Engineer: What surface does this minibinder cover?

Analyst: It lies across strands, loops and neighbouring helices of UPF0738 protein Bcer98_0913 from Bacillus cytotoxicus. All structures and binding outcomes here are computed predictions, not measurements.

Engineer: The target sequence is: MQNKIQVKSVKERENALIFCAENTEIEVKELTARNHVLVDSDHLSFLYILENESSFVYVSIPHTCWEAMREAMQQDKKMFVHVNDMEIELEQLKEELEYLIRNIEGNANYGEELVSAVEKVFL

The starting binder is: MSEVEKEFIKIVKEGKEQGKSLDNIIVDLQKYLLKVLETPSPEEALEYEKIYFGISDKLLAEMRQ

Computed backbone of the complex, before any changes:
């Protein structure tokens, strides 16, 4: 996957969680939310989808960030990705994840390792 | 029709024949999408993504009915 923004760490602000991503040569201007999250079971990650007129771009949120993300969801904080000196709001991420986690719970279709990791952190 | 598009269509057809929920069929489509996105050219990646979203949007519309 070439159009991936890889989150490496998190940074907390007063009313926001910032997913800090490594720099990329991907064009990140004019990206908007697709309101769609994929599960990457092989990498124990959620992929939040951004798009512009010509491409789809995936923000990879690895399991190492999930506890901080759970806390931000519980506090109803806005969540952003910081990449190439830009911040992009991950709109509806809380709502998409709440739906997705309910589908993952006890569902072997997602794979045992992914289901276990989600249940450990979110359930 | 490309082999990738044929496989997306097959996943939906077989999932429905097996009585899978539409949610679980979408998961199977996502697994295949991520597999074919491992090494494609930029043009191939966009093609596969458009096929996936076209099919997944149609299935999500079916779930609302």

What happens with binder glutamine 30 to glutamate, in helix 2, and proline 40 to alanine, in the following loop?

Analyst: The predicted effect is negative. Position 30 still rests against target Leu38, and position 40 still grazes target Gln2. A charge beside leucine may be costly, but neither replacement is isolated.

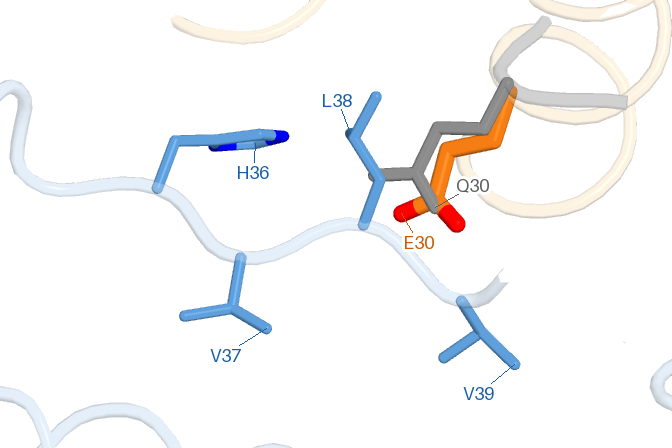
Glutamine 30 to glutamate near target Leu38, with the old side chain gray, the new orange and target residues blue. Only one of the repeated predictions is pictured each time, with dashes for its possible hydrogen bonds; the discussion ignores those that don't recur across predictions.

Engineer: Asparagine 24 to serine and aspartate 28 to histidine, in helix 2?

Analyst: This candidate is less likely to bind, by the model. Asn24 hydrogen-bonds to target Asn107 and Asn109, while the shorter serine reaches only Asn109. Binder His28 finds no lasting partner.

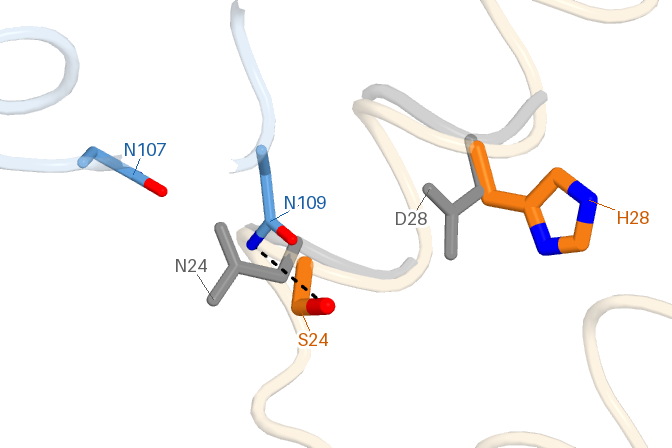
Asparagine 24 to serine and aspartate 28 to histidine, with target Asn107 and Asn109.

Engineer: Glutamine 30 to alanine, plus glutamate 49 to aspartate and phenylalanine 53 to leucine in helix 3?

Analyst: They are predicted to be beneficial, and become the parent sequence, the base for further replacements. Ala30 only brushes target Leu38, Asp49 keeps the hydrogen bond to target Tyr58, and Leu53 loses target Ile49. These contacts don't explain the gain.

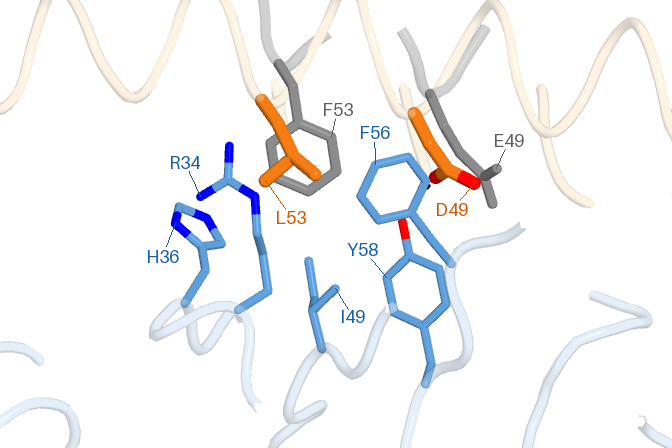
Phenylalanine 53 to leucine and glutamate 49 to aspartate, with target Ile49, Phe56 and Tyr58.

Engineer: And reversing two: aspartate 49 to glutamate and leucine 53 to phenylalanine?

Analyst: The prediction is neutral, so the parent sequence stays, although Phe53 regains target Ile49. Only binder Ala30 now differs from the start, suggesting it supplies the earlier gain.

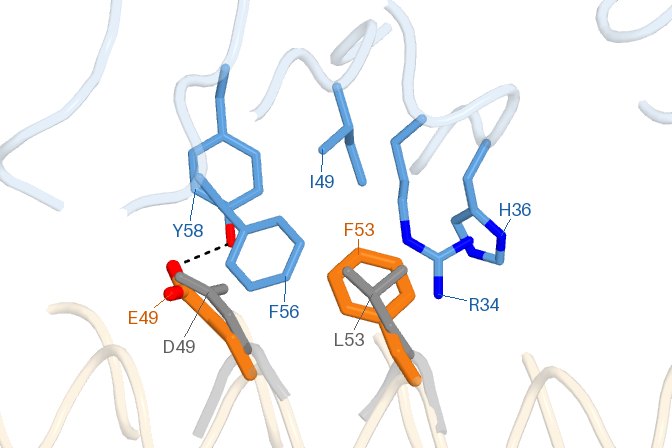
Leucine 53 to phenylalanine and aspartate 49 to glutamate, with target Ile49, Phe56 and Tyr58.

Engineer: Serine 56 to threonine, in helix 3?

Analyst: The predicted effect is slightly positive, and it is kept. Both side chains merely graze target His36, leaving the added methyl's benefit unexplained.

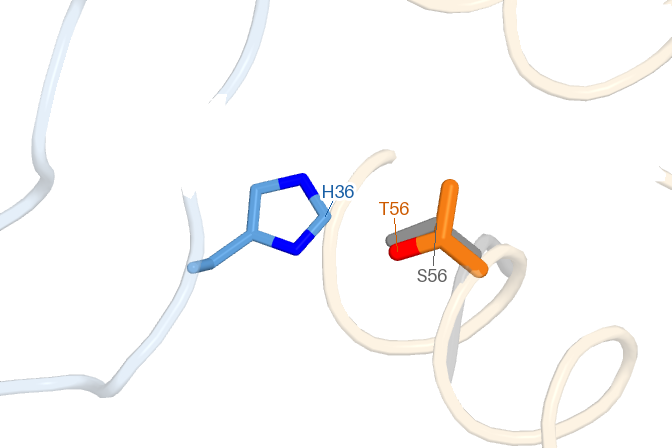
Serine 56 to threonine, with target His36.

Engineer: Proline 40 to threonine, with lysine 50 to threonine and aspartate 57 to glutamine in helix 3?

Analyst: Together they are predicted to be strongly deleterious. Uncharged Gln57 loses the salt bridge to target Arg34, and short Thr50 scarcely reaches target Phe56, where lysine packs. Either loss could matter. Thr40 still skims target Gln2.

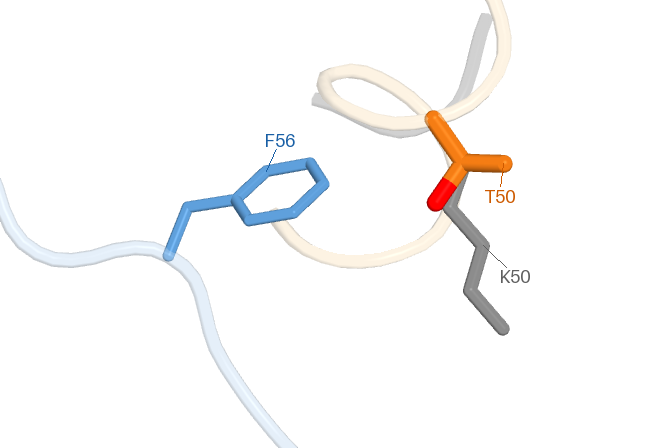
Lysine 50 to threonine, with target Phe56.

Engineer: Alanine 30 to methionine, leucine 37 to threonine and glutamate 38 to leucine, all in helix 2?

Analyst: Binding is far less likely, by the model, which cannot place this candidate reliably. In the parent sequence, Ala30 meets target Leu38, Leu37 meets target Met1 and Tyr58, and Glu38 brushes that methionine. Crowding or lost hydrophobic packing is only a guess.

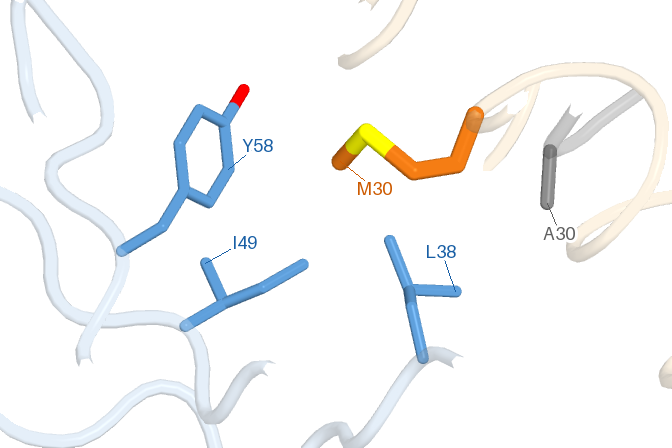
Alanine 30 to methionine, with target Leu38, Ile49 and Tyr58.

Engineer: Aspartate 23 to phenylalanine, in helix 2, and aspartate 57 to glutamate?

Analyst: The pair is predicted to be deleterious. Phe23 spreads over target Tyr99, Leu100, Asn103 and Tyr110 but forfeits the hydrogen bond to Tyr99, perhaps a poor trade. Glu57 retains the salt bridge to target Arg34, though it may share the blame.

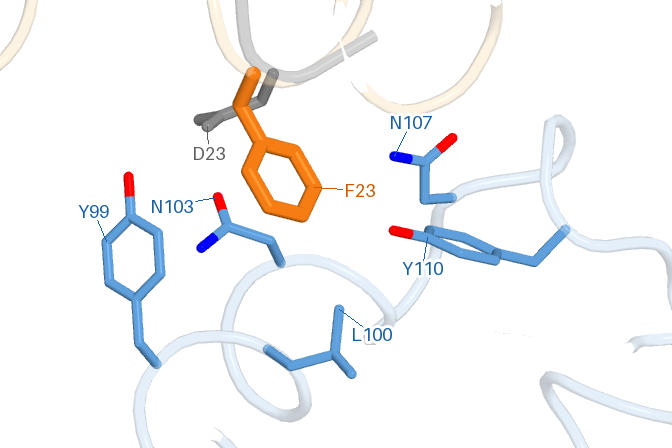
Aspartate 23 to phenylalanine, with target Tyr99, Leu100, Asn103 and Tyr110.

Engineer: Isoleucine 26 to arginine in helix 2, and leucine 60 to lysine in helix 3?

Analyst: A slightly positive predicted effect carries both forward. Two hydrophobic residues with little target contact give way to long polar ones: Arg26 hydrogen-bonds to target Tyr99, while Lys60 bonds to target His36 and pairs with target Glu96.

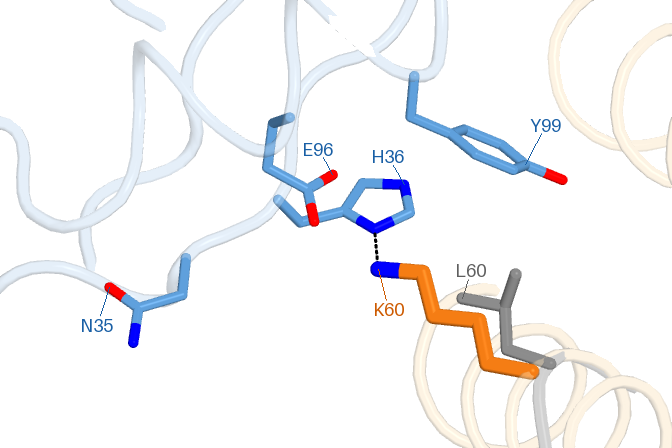
Leucine 60 to lysine, with target His36 and Glu96.

Engineer: Leucine 46 to tyrosine and lysine 50 to arginine, in helix 3?

Analyst: They are predicted to be neutral and are not kept. Tyr46 adds target Ser55 to its contacts, while Arg50 largely leaves target Phe56, so the effects may cancel.

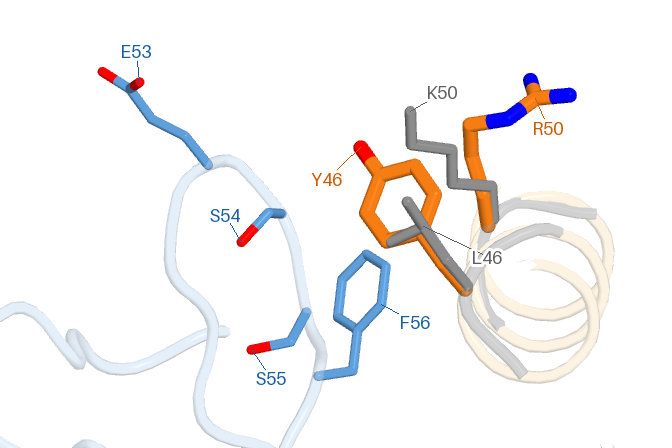
Leucine 46 to tyrosine and lysine 50 to arginine, with target Ser55 and Phe56.

Engineer: Aspartate 49 to glutamate alone?

Analyst: Its predicted effect is negative. Contacts with target Phe56 and Tyr58 persist, but binder Ala30 and Leu34 leave target Leu38. The extra length may fit poorly in this background, though it is tolerated earlier alongside binder Phe53.

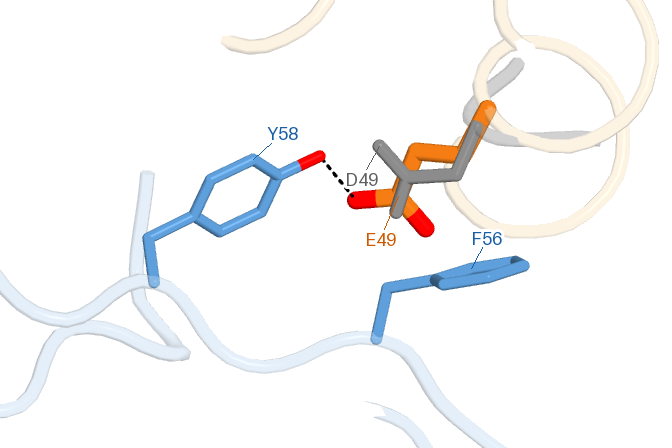
Aspartate 49 to glutamate, with target Phe56 and Tyr58.

Engineer: Aspartate 49 to threonine, aspartate 57 to glutamate and, late in helix 3, methionine 63 to isoleucine?

Analyst: By the model, this is less likely to bind. Thr49 keeps the hydrogen bond to target Tyr58, but Glu57 loses the salt bridge to target Arg34, and Ile63 loses methionine's contact with target Tyr99.

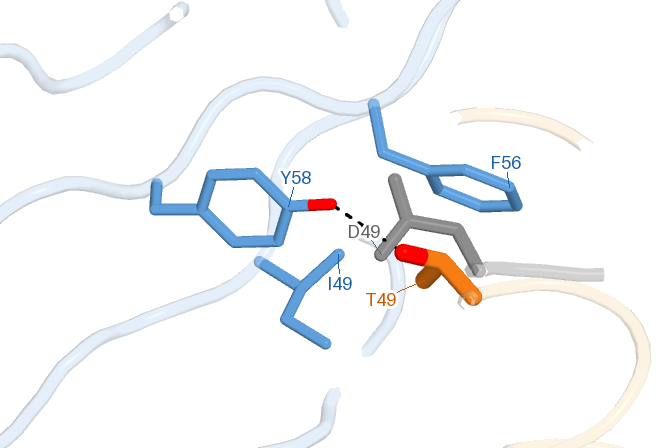
Aspartate 49 to threonine, with target Ile49, Phe56 and Tyr58.

Engineer: Just aspartate 49 to threonine and methionine 63 to isoleucine?

Analyst: That is predicted to be neutral, and the parent sequence stands. Thr49 preserves aspartate's contacts, and Ile63 grazes target Tyr99. This implicates binder Glu57 in the previous loss, perhaps because aspartate's length better suits target Arg34.

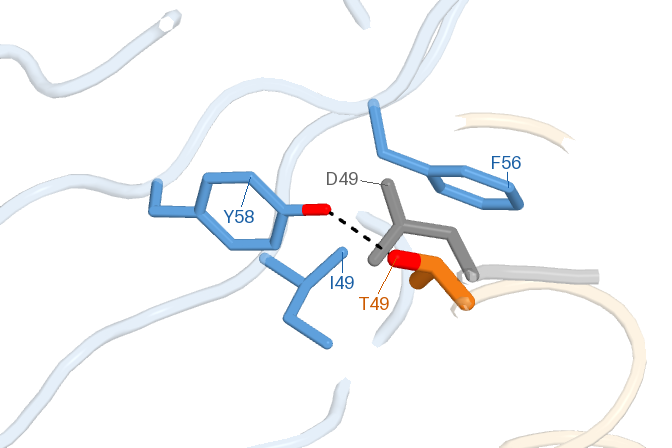
Aspartate 49 to threonine, beside target Phe56 and Tyr58.

Engineer: Proline 40 to alanine, leucine 46 to tyrosine and aspartate 49 to threonine?

Analyst: The trio is predicted to be slightly beneficial and joins the parent sequence. Tyr46 adds contact with target Ser55 and a hydrogen bond to the backbone of target Glu53, while Ala40 and Thr49 keep their predecessors' contacts. The new bond may help, but no replacement earns sole credit.

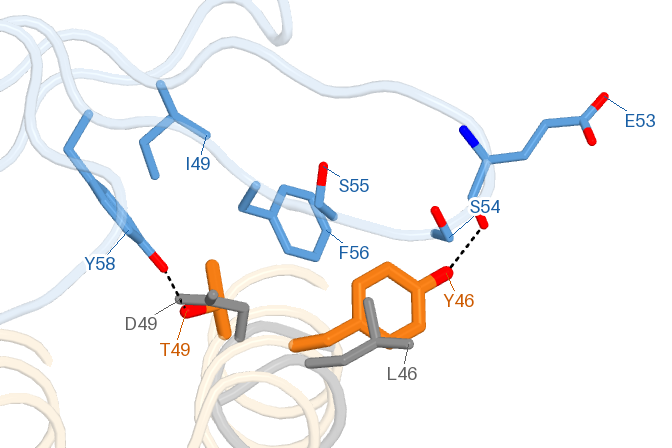
Leucine 46 to tyrosine and aspartate 49 to threonine, with target Glu53, Phe56 and Tyr58.

Engineer: Serine 2 to threonine near the N-terminus, lysine 60 to phenylalanine and methionine 63 to isoleucine?

Analyst: Predicted binding is about unchanged, so none is kept. Thr2 and Ile63 have no steady partners. Phe60 cannot pair with target Glu96, but binder Arg26 takes over that salt bridge.

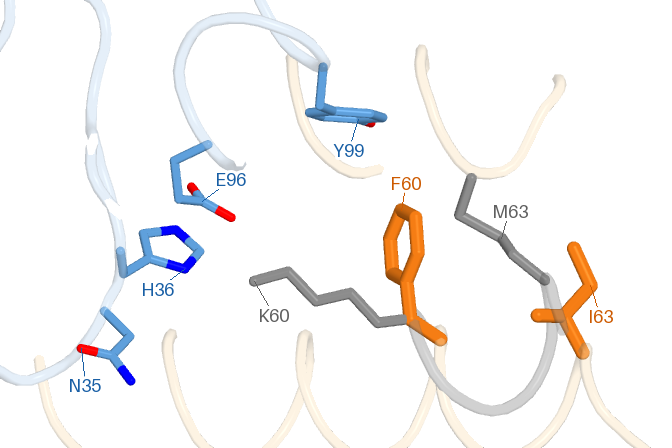
Lysine 60 to phenylalanine and methionine 63 to isoleucine, with target Glu96 and Tyr99.

Engineer: Lysine 60 to threonine?

Analyst: It is predicted to be neutral and is not adopted. The salt bridge to target Glu96 vanishes without evident cost, hinting that binder Arg26 matters more in their earlier joint gain.

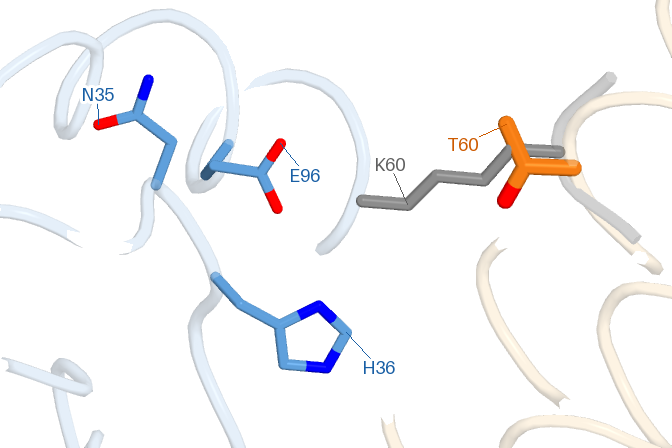
Lysine 60 to threonine, with target His36 and Glu96.

Engineer: Threonine 56 to serine, lysine 58 to glutamate and methionine 63 to isoleucine, in helix 3?

Analyst: Binding is about as likely, by the model, and the parent sequence remains. Before and after, these positions touch little: 56 brushes target His36, 63 brushes target Tyr99, and 58 has no steady partner.

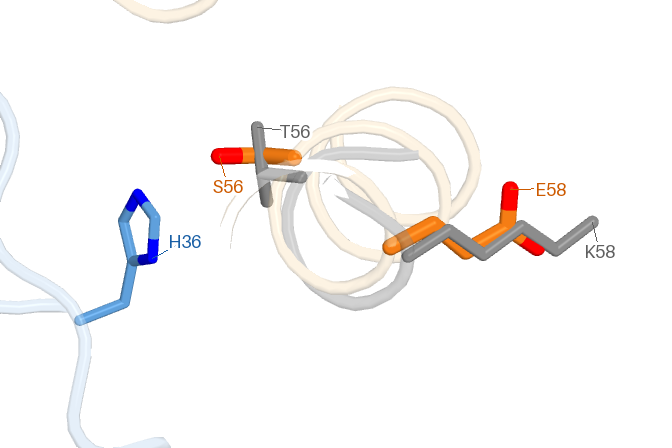
Threonine 56 to serine and lysine 58 to glutamate, with target His36.

Engineer: Aspartate 23 to phenylalanine and lysine 31 to asparagine in helix 2, with alanine 40 to histidine?

Analyst: Here the predicted effect is slightly negative. Phe23 again trades the hydrogen bond to target Tyr99 for packing, and the shorter Asn31 loses one to the backbone of target Asn109. Either may contribute. His40 still only skims target Gln2.

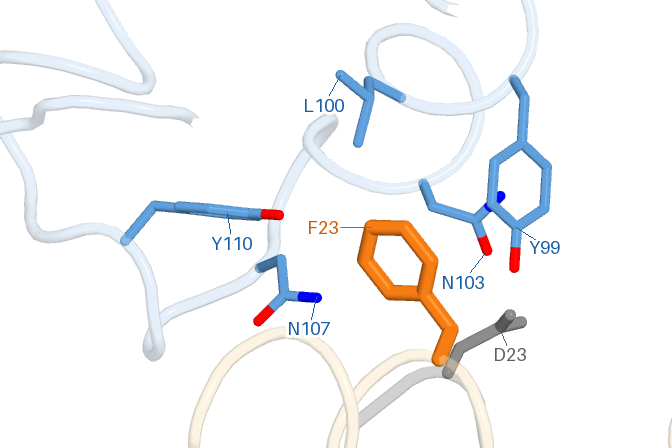
Aspartate 23 to phenylalanine, beside target Tyr99, Asn103 and Tyr110.

Engineer: Valine 27 to threonine and leucine 37 to isoleucine in helix 2, with proline 42 to threonine in helix 3?

Analyst: The prediction is neutral, so these are left out. Thr27 gains hydrogen bonds to target Asn103 and Tyr110, Thr42 swaps packing for bonds to target Gln2, and Ile37 packs as leucine does. The new bonds may only repay those lost to water.

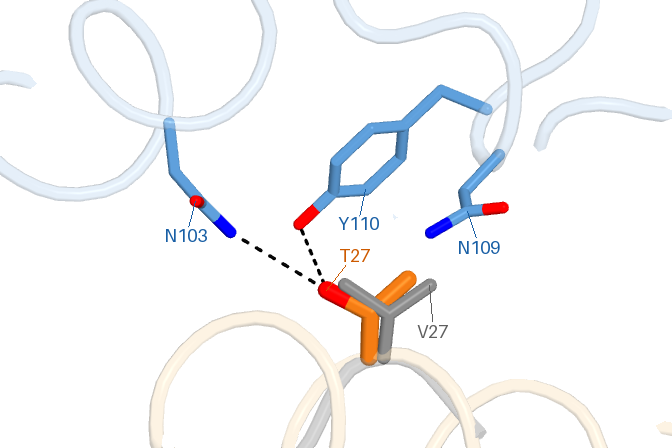
Valine 27 to threonine, with target Asn103, Asn109 and Tyr110.

Engineer: Which candidate is best overall?

Analyst: The one carrying Arg26, Ala30, Ala40, Tyr46, Thr49, Leu53, Thr56 and Lys60. By the model, it is far more likely to bind than the start, with a confidently predicted interface. Its sequence is: MSEVEKEFIKIVKEGKEQGKSLDNIRVDLAKYLLKVLETASPEEAYEYTKIYLGITDKLKAEMRQ

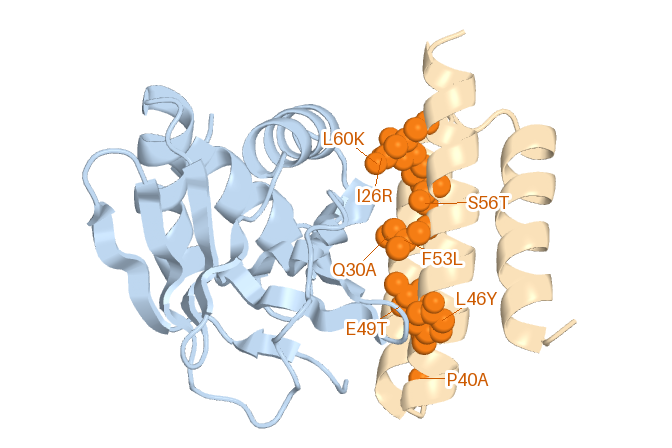
The final complex, target pale blue and binder pale orange, with side chains that differ from the start as orange spheres.

Engineer: What does this target want from a binder?

Analyst: Over the strands, the predictions favor hydrophobic packing: binder Leu33 and Tyr52 on target Leu38, binder Leu37 on target Tyr58, and binder Tyr46 and Leu53 on target Phe56, alongside the long chain of binder Lys50. They favor a small alanine at binder position 30, aspartate or threonine at 49 to bond with target Tyr58, and aspartate at 57 to pair with target Arg34.

Toward the target's helices, they favor hydrogen bonding: binder Asp23 and Arg26 to target Tyr99, and binder Asn24 and Lys31 around target Asn109. Binder positions 60 and 63 appear tolerant.

The predictions argue against glutamate at binder position 57, or at 49 alongside binder Leu53. Phenylalanine at 23, glutamate or methionine at 30, threonine at 37 or 50, and glutamine at 57 also warrant caution, though that evidence comes only from combined replacements.